# A minibinder for a DUF1667 domain-containing protein

The target is a DUF1667 domain-containing protein from Dictyoglomus.

Target sequence: MKKNLTCIVCPLGCHLEIEVIHGEIIVKGNKCERGKSYAEEEIKSPKRVLTTTVKIKNGKYNVVPVKTTGPIPKDYLFELLKKLADIEIEAPVPQGFKVLEKVYQEVDVVTTRSMEKREITKNIKDIKNKASNPT

Starting binder: GDDEIDEELIELQMEIVYAIKNLNEQGDMAQVYREMKNLRDVTEEYAGKRVRRPVLKIIDKYMAMGDLSSDEVDKMVSELRILLRKLLAMR

Predicted complex (target, then binder):
């Protein structure tokens, strides 16, 4: 694996080349040990798809599950969770509804299932359907 | 009826359990507790008799321990996943 990045440890902005060979991290282009450490942390900093819930108003339930559409840096997940904690969306929503866009590069936060609006008529229909389920 | 097992509710509960697992792996214990509370509240408010008591029993067992370790959260997640899959199969 090869990766290029610009060091942000100091104003020099060294251009780093990182190579992983047989599980060993090799850093080139750094002018100090802090630049090497920075590159190693970037490689070792895992990215994760975030899954959580957000509040939803007037839904069958009061929360809906959401996920990021791709992995984001682990250090950013806390800030994203804080943003999501303050969000309330409105039912109905389809699966894949974009709750937030471009939270990290091209990564969005989307619903993982639909959520219908709460209605008394729907509840009556659900009871009938379950009572008449033949299989 | 209140004695029926709502498949949509079980699926929502399983999604919240998955969120707890993911947050636990990230070491974000504050949000682990937030999602545990969400699971408890959803269960207490919406679950029928056959789902409410056994799910709350597991959640409350672990909440009573106080400060949970990552391993204890993983045990809770495993217990909840097993229970929820059983309940879904019984519907």
């Amino acid at each position: 694996m090869k990766k290029n990045l610009t060091c942000i440890v100091c104003p020099l902005g060294c251009h780093l080349e990182i190579e992983v060979i047989h599980g060993e991290i090799i850093v080139k282009g750094n002018k100090c040990e802090r630049g090497k450490s920075y590159a190693e942390e970037e490689i070792k900093s895992p990215k994760r798809v975030l899954t959580t819930t957000v509040k939803i108003k007037n839904g069958k339930y009061n929360v809906v599950p959401v996920k990021t559409t791709g992995p984001i840096p682990k250090d950013y997940l806390f800030e994203l969770l804080k943003k999501l904690a303050d969000i309330e969306i409105e039912a109905p929503v389809p699966q894949g509804f974009k709750v937030l866009e471009k939270v990290y590069q091209e990564v969005d936060v989307v619903t993982t299932r639909s959520m219908e609006k709460r209605e008394i008529t729907k509840n009556i229909k659900d009871i009938k359907n379950k009572a008449s389920n033949p299989t | 009826g209140d004695d029926e097992i709502d498949e949509e509710l079980i699926e929502l509960q399983m999604e919240i359990v998955y969120a707890i697992k993911n947050l636990n792996e990230q070491g974000d214990m504050a949000q682990v507790y937030r999602e545990m509370k969400n699971l408890r509240d959803v269960t207490e408010e919406y679950a029928g008799k056959r789902v409410r008591r056994p799910v709350l029993k597991i959640i409350d067992k672990y909440m009573a321990m106080g400060d949970l370790s990552s391993d204890e959260v993983d045990k809770m997640v495993s217990e909840l996943r097993i229970l929820l899959r059983k309940l879904l199969a019984m519907r």

Nothing here is measured in a lab: every structure and every outcome is a computed prediction.

## The two ends of the first helix

Q: I'm deciding whether to order the E8D, Q26N mutant. Is it predicted to bind better or worse than the starting binder, our initial reference?

A: Better; predicted binding improves greatly. In the binder's first helix, E8 forms a salt bridge with target K60. The shorter D8 keeps it, adds another with target R113 and hydrogen-bonds to target Y61. Further along, Q26 rests against target L77, while N26 also packs and hydrogen-bonds with target R48. Binder E15 and N22 gain hydrogen bonds, though D6 and E11 lose polar contacts. Shorter side chains may let the helix settle closer, but their separate contributions are unknown. This mutant becomes the reference.

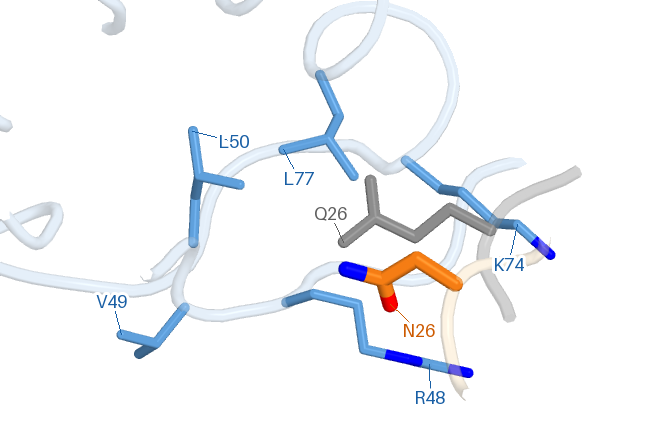
Q26N beside target R48, V49, L50, K74 and L77, with the old side chain gray, the new one orange and the target's residues blue. Here and below, any dashes link polar atoms that lie close in one sampled model; only those that persist from model to model count as bonds in the text.

Q: Is D8P with E45A expected to disrupt association with the target?

A: Yes, predicted association is severely disrupted. P8 only grazes target K60, Y61 and R113, losing the aspartate's salt bridges and hydrogen bond. In the second helix, A45 gives up just a faint contact with target N62. The lost charge at position 8 is the likelier cause, though proline may also alter the backbone. The reference stands.

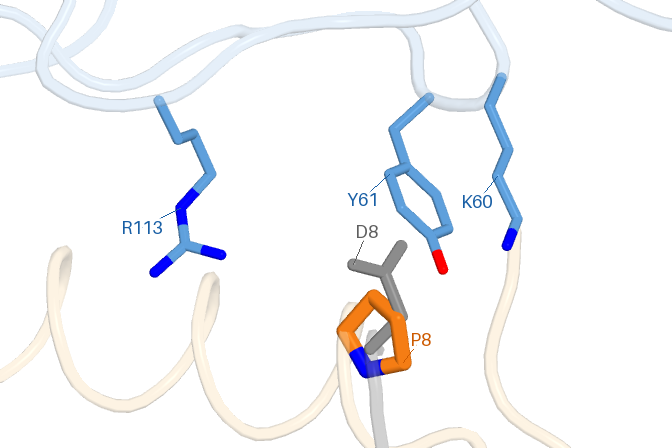
D8P with target K60, Y61 and R113.

## The middle of the binding face

Q: I'm working through a panel of designs: should D8L with E35Y make the binder stick better?

A: No, predicted binding is much worse. In the reference, D8 pairs with target K60 and R113, and E35 in the second helix hydrogen-bonds to target T52 and T53, including the T53 backbone. The mutant cannot be placed reliably, so its contacts are unknown. Removing both carboxylates plausibly loosens separate anchors at once. Neither replacement is kept.

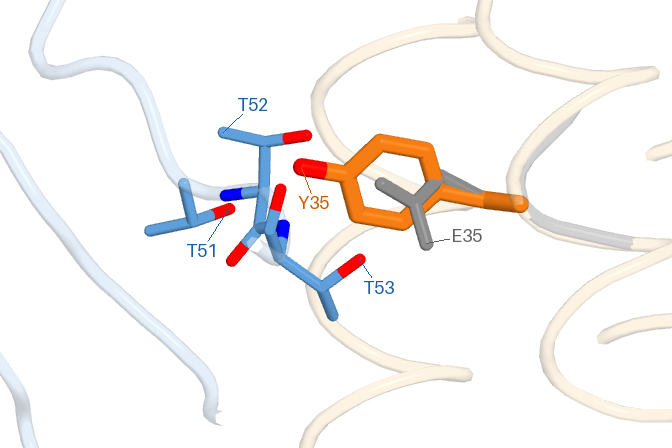
E35Y, laid onto the reference's pose, with target T51, T52 and T53.

Q: Would a mutant carrying I16R and E45M bind better or worse than the reference?

A: Worse; modelled binding drops sharply. Binder I16 only brushes target T53 and V63, and E45 has little contact with target N62. Such light contacts do not explain the loss, and the mutant has no dependable bound structure. Arginine may be too long and charged for the space beside target V63. The reference is unchanged.

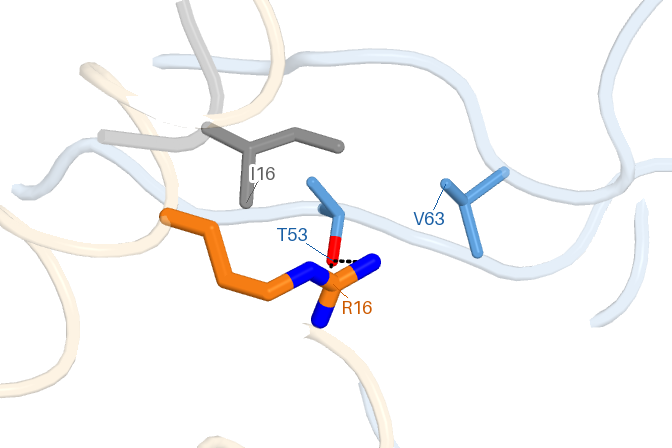
I16R with target T53 and V63.

Q: Does L9Y with E15A disrupt the modelled association?

A: Yes, the predicted disruption is large. Binder L9 lies against target Y61, while E15 touches target P65, hydrogen-bonds to T112 and pairs with R113. The new contacts are uncertain, but alanine cannot supply those polar bonds, and tyrosine may fit poorly in the leucine's place. Both replacements are dropped.

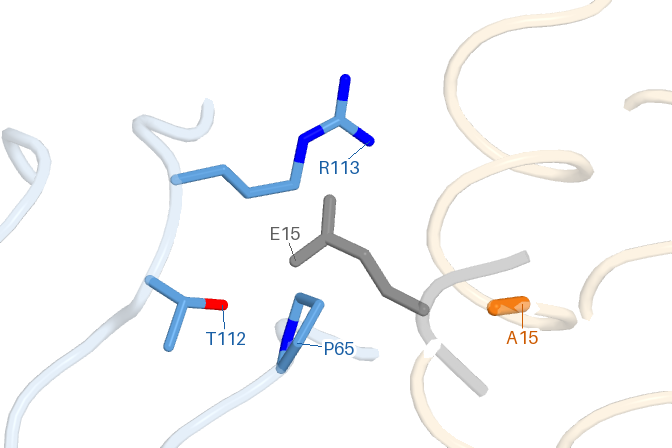
E15A, laid onto the reference's pose, with target P65, T112 and R113.

## Along the target's R48 to T53 stretch

Q: Should I16L with N26E make the binder stick better?

A: No, it makes predicted binding far worse. L16, like the isoleucine, makes only glancing contact with target T53. E26 gains a salt bridge with target R48 but loses the asparagine's packing against L77. Nearby, binder A19 and L23 lose their packing against target T52 and L81, and binder N22 loses its bond to the target T51 backbone. A new salt bridge apparently need not make up for a poorer fit around it. The reference stays.

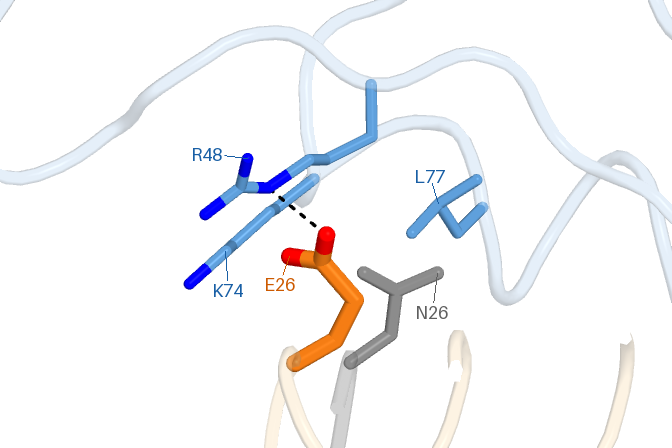
N26E with target R48, K74 and L77.

Q: I'm considering an order for N26L with E45P. Is it expected to bind better or worse than the reference?

A: Worse; predicted binding falls steeply, and no trustworthy arrangement emerges. Leucine's side chain cannot reproduce the hydrogen bond from binder N26 to target R48. Binder E45 hardly meets target N62, but proline there removes a backbone hydrogen-bond donor and could distort the second helix. Either replacement might be responsible, and neither is carried forward.

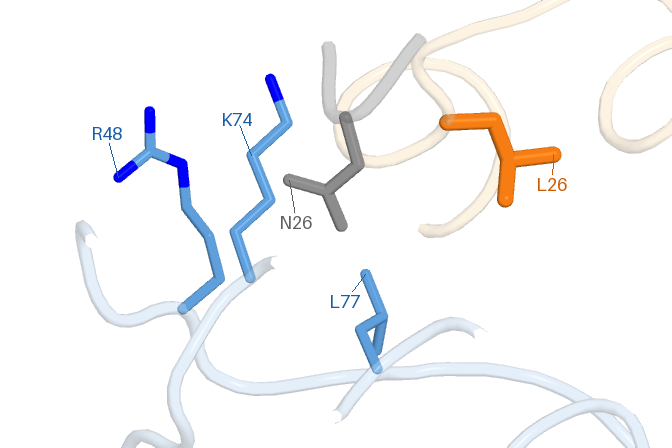
N26L, laid onto the reference's pose, with target R48, K74 and L77.

Q: Would I16Y with N22S disrupt association?

A: Yes, computed association is badly disrupted. Binder N22 hydrogen-bonds to the backbone of target V49 and T51, which serine may be too short to reach. Tyrosine adds a large ring where binder I16 just skims target T53 and V63. Both explanations are tentative, since the mutant's placement is unresolved. The reference holds.

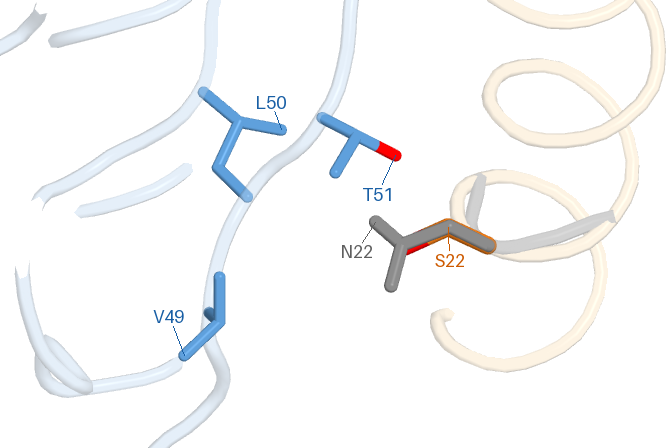
N22S, laid onto the reference's pose, with target V49, L50 and T51.

Q: I'd appreciate your view on A19L with E45L: should it tighten the binder's hold?

A: No, predicted binding is much weaker. Binder A19 sets its methyl group against target T52, suggesting a gap too narrow for leucine. The other leucine replaces E45, which is only marginally in touch with target N62. Crowding at position 19 is plausible, but there is no reliable complex to show it. Neither leucine is retained.

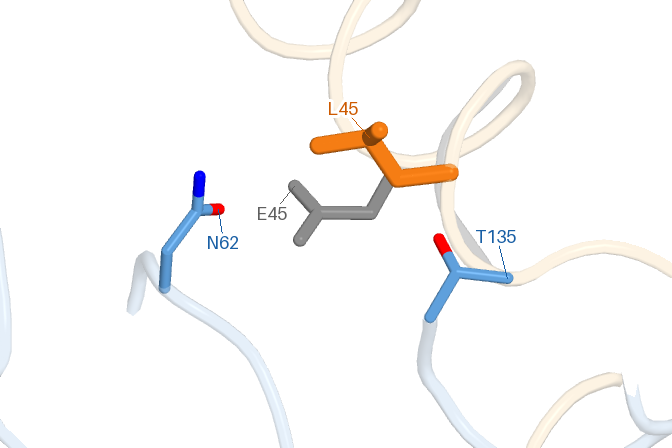
E45L, laid onto the reference's pose, with target N62 and T135.

Q: If I order N26Y alone, should I expect better or worse binding than the reference?

A: Worse; predicted binding drops a long way, and here a single replacement is responsible. N26 fits against target R48 and L77 and hydrogen-bonds to R48, whereas Y26 cannot be located with confidence. Glutamine, glutamate and leucine here also belong to poorer designs, though alongside other changes, so the site seems to suit a compact polar side chain. N26 stays.

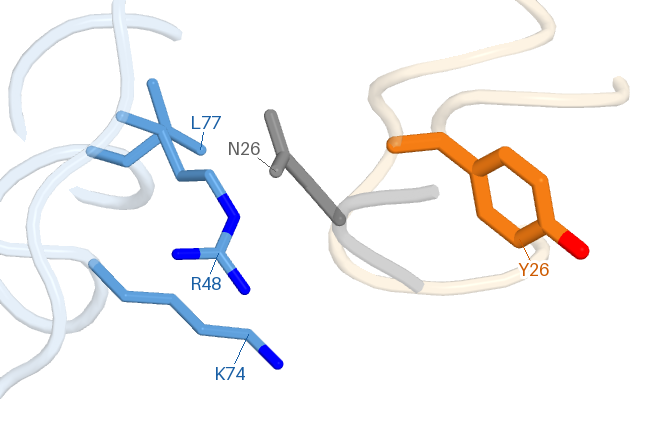
N26Y, laid onto the reference's pose, with target R48, K74 and L77.

## Around target Y61, T52 and L81

Q: Is D6I with L23F predicted to disrupt association?

A: Yes, modelled association suffers heavily. D6, in the binder's opening loop, only grazes target Y61, while L23 in the first helix packs against target L81. How the mutant would sit is unclear. Phenylalanine may be too bulky at position 23, and isoleucine removes a negative charge near a basic part of the target. Both are set aside.

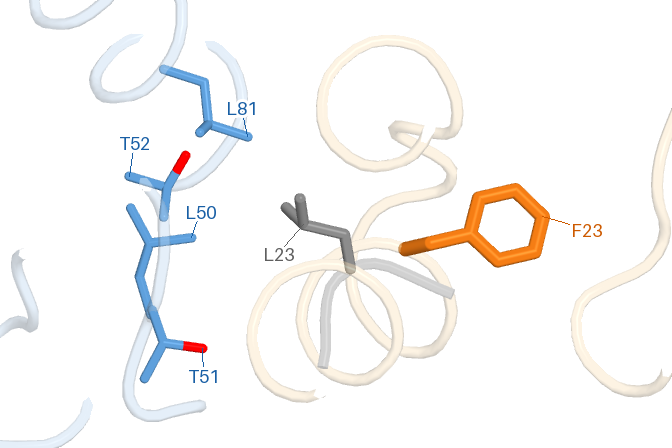
L23F, laid onto the reference's pose, with target L50, T51, T52 and L81.

Q: My panel includes A19H with E35Y. Should it stick better?

A: No, expected binding is far poorer. Binder A19 packs against target T52, and E35 hydrogen-bonds to target T52 and T53, so both new rings are introduced near the same strand. They may crowd it, although the mutant's contacts are too uncertain to say. The reference is retained.

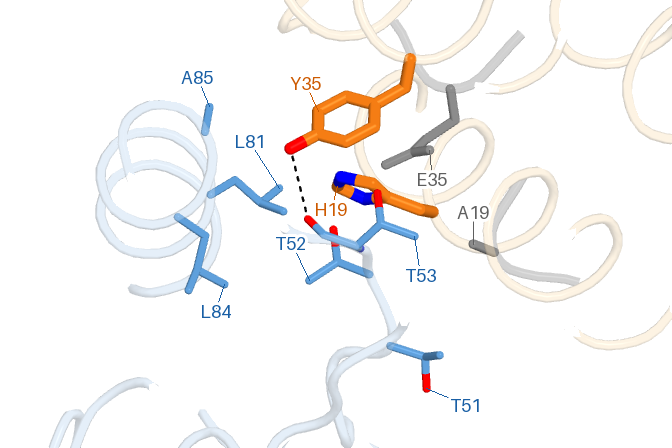
E35Y and A19H with target T51, T52, T53, L81, L84 and A85.

Q: Before I order D6E with Q31F, is it predicted to bind better or worse than the reference?

A: Better; predicted binding improves by a wide margin. Where D6 only brushes target Y61, the longer E6 reaches target K60 for a salt bridge. In the second helix, Q31 packs against target L81 alone, whereas F31 spreads across F78, L81 and K82. An aromatic ring plausibly suits this largely nonpolar face of a target helix, but the gain cannot be assigned to either replacement alone. Both enter the reference.

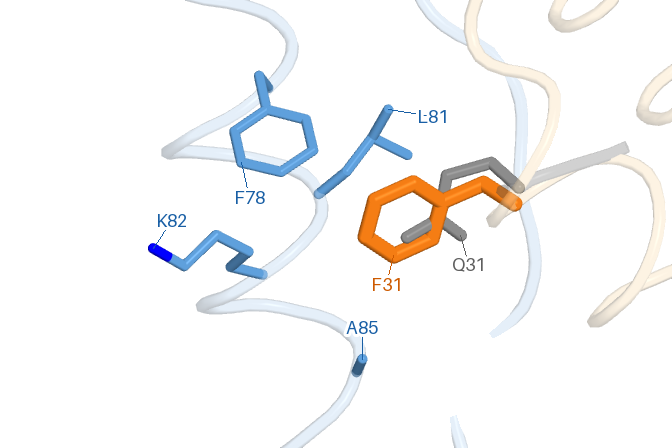
Q31F with target F78, L81, K82 and A85.

Q: Does E35Y by itself disrupt the predicted association?

A: Yes, modelled association is strongly disrupted. Y35 still hydrogen-bonds to target T52 and the T53 backbone and still packs against T53, but it loses the glutamate's bond to the T53 side chain. Binder N22 also loses its bonds to the backbone of target V49 and T51. The ring may keep the binder from seating closely, which could contribute to both earlier E35Y results. E35 remains.

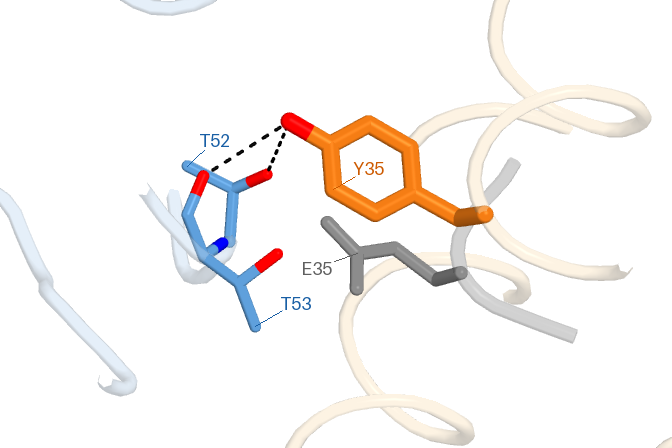
E35Y with target T52 and T53.

Q: Would L9W with F31K help the binder stick to the target?

A: No, computed binding is far worse, with no dependable placement. Binder L9 packs against target Y61 and shares a backbone hydrogen bond with it, a fit that tryptophan may upset. Lysine puts a charge where binder F31 covers target F78, L81 and K82, and might be repelled by K82. The reference keeps L9 and F31.

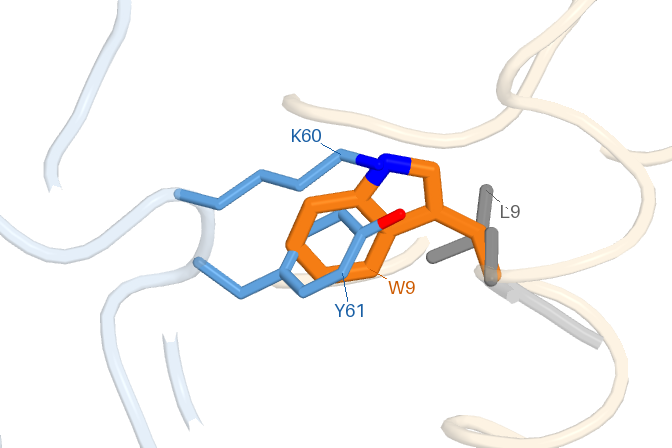
L9W, laid onto the reference's pose, with target K60 and Y61.

## The binder's connecting loop and its neighbors

Q: I'm weighing an order for D28E. Should it bind better or worse than the reference?

A: Better; predicted binding improves. In the loop between the helices, D28 touches target L81, while E28 reaches F78 as well. Binder N22 also gains packing against target L50. The charge is unchanged, so the extra methylene probably helps by extending the side chain's reach over this nonpolar patch. E28 joins the reference.

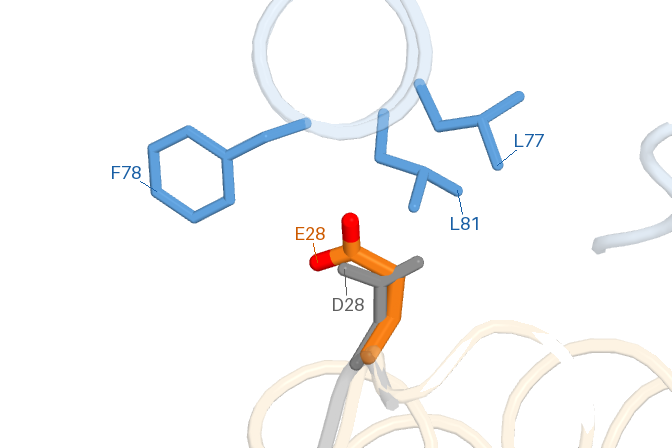
D28E with target L77, F78 and L81.

Q: Is D8V with E28W expected to disrupt association?

A: Yes, predicted association is greatly weakened. W28 adds target L77 to the glutamate's contacts with F78 and L81, but V8 merely rests against target Y61, without the aspartate's salt bridges and hydrogen bonds. The binder shifts, and its L12, N22 and N26 lose some packing, although E11 picks up a salt bridge with target R113. Losing D8 is a likely cause, but the tryptophan may also drive the shift. The reference is unchanged.

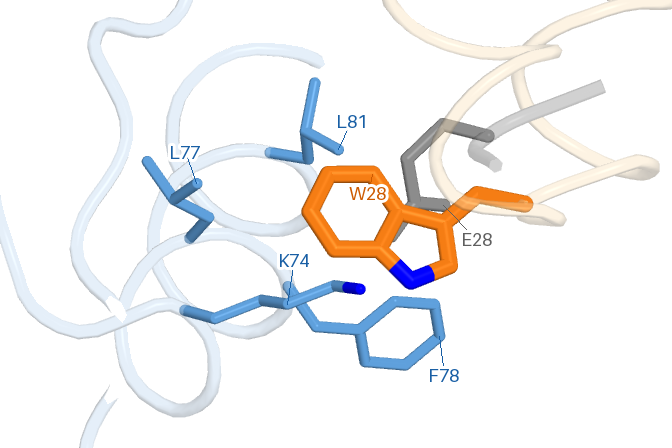
E28W with target K74, L77, F78 and L81.

Q: What is your view of L23Y with E35G: should it make the binder stick better?

A: No, it makes predicted binding much worse. Y23 keeps the leucine's contact with target L81 and adds packing and a hydrogen bond with T52. G35, however, loses the glutamate's whole hold on target T52 and T53, and glycine tends to destabilize helices. The binder moves, with D8 and L12 losing contacts to target R113 and A19 to target T51. The tyrosine's new contacts apparently do not compensate. Neither replacement is kept.

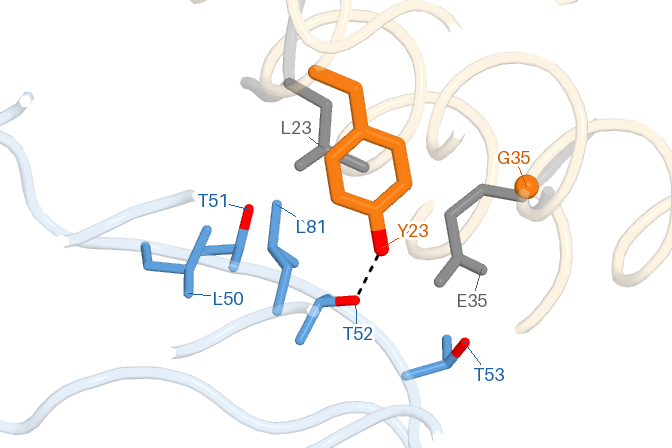
L23Y and E35G with target L50, T51, T52, T53 and L81.

## The whole interface

The best design carries D6E, E8D, Q26N, D28E and Q31F. Its interface is modelled with confidence, and it is predicted to bind far better than the starting binder.

Final binder: GDDEIEEDLIELQMEIVYAIKNLNENGEMAFVYREMKNLRDVTEEYAGKRVRRPVLKIIDKYMAMGDLSSDEVDKMVSELRILLRKLLAMR

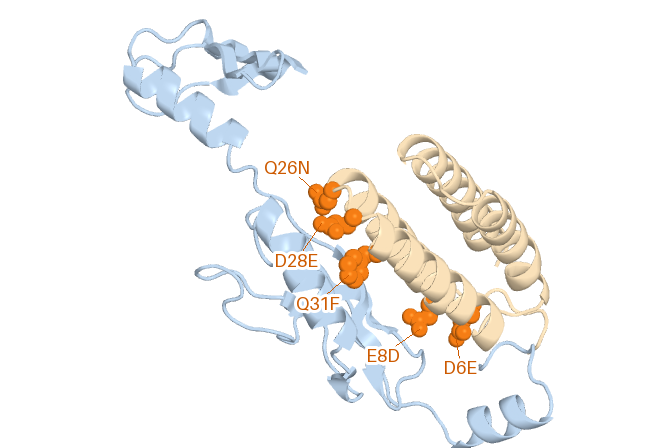
The final complex, with the target pale blue, the binder pale orange and the side chains that differ from the start as orange spheres.

At one end of the interface, the predictions favor acidic side chains: binder D8 facing target K60, Y61 and R113, with E6 also reaching K60. Beside them, binder L9 and L12 cover target Y61, and binder E15 meets target P65 and T112.

In the middle, they favor hydrogen bonds and a close fit. Binder N22 bonds to the target backbone at V49 and T51, binder E35 bonds to target T52 and T53, and the small A19 lies against the same strand. At the other end, they favor a compact N26 beside target R48, with binder L23, E28 and an aromatic F31 covering the patch around target F78 and L81. Binder Y18, R34, N38 and Y46 also make contact, but no mutant tests them.

The clearest predicted preferences come from single replacements: glutamate over aspartate at 28, and no tyrosine at 26 or 35. The paired replacements argue more tentatively against removing the acid at 8 or 15, shortening N22, enlarging positions 9, 16, 19 or 23, placing lysine at 31, or introducing proline or glycine into the helices.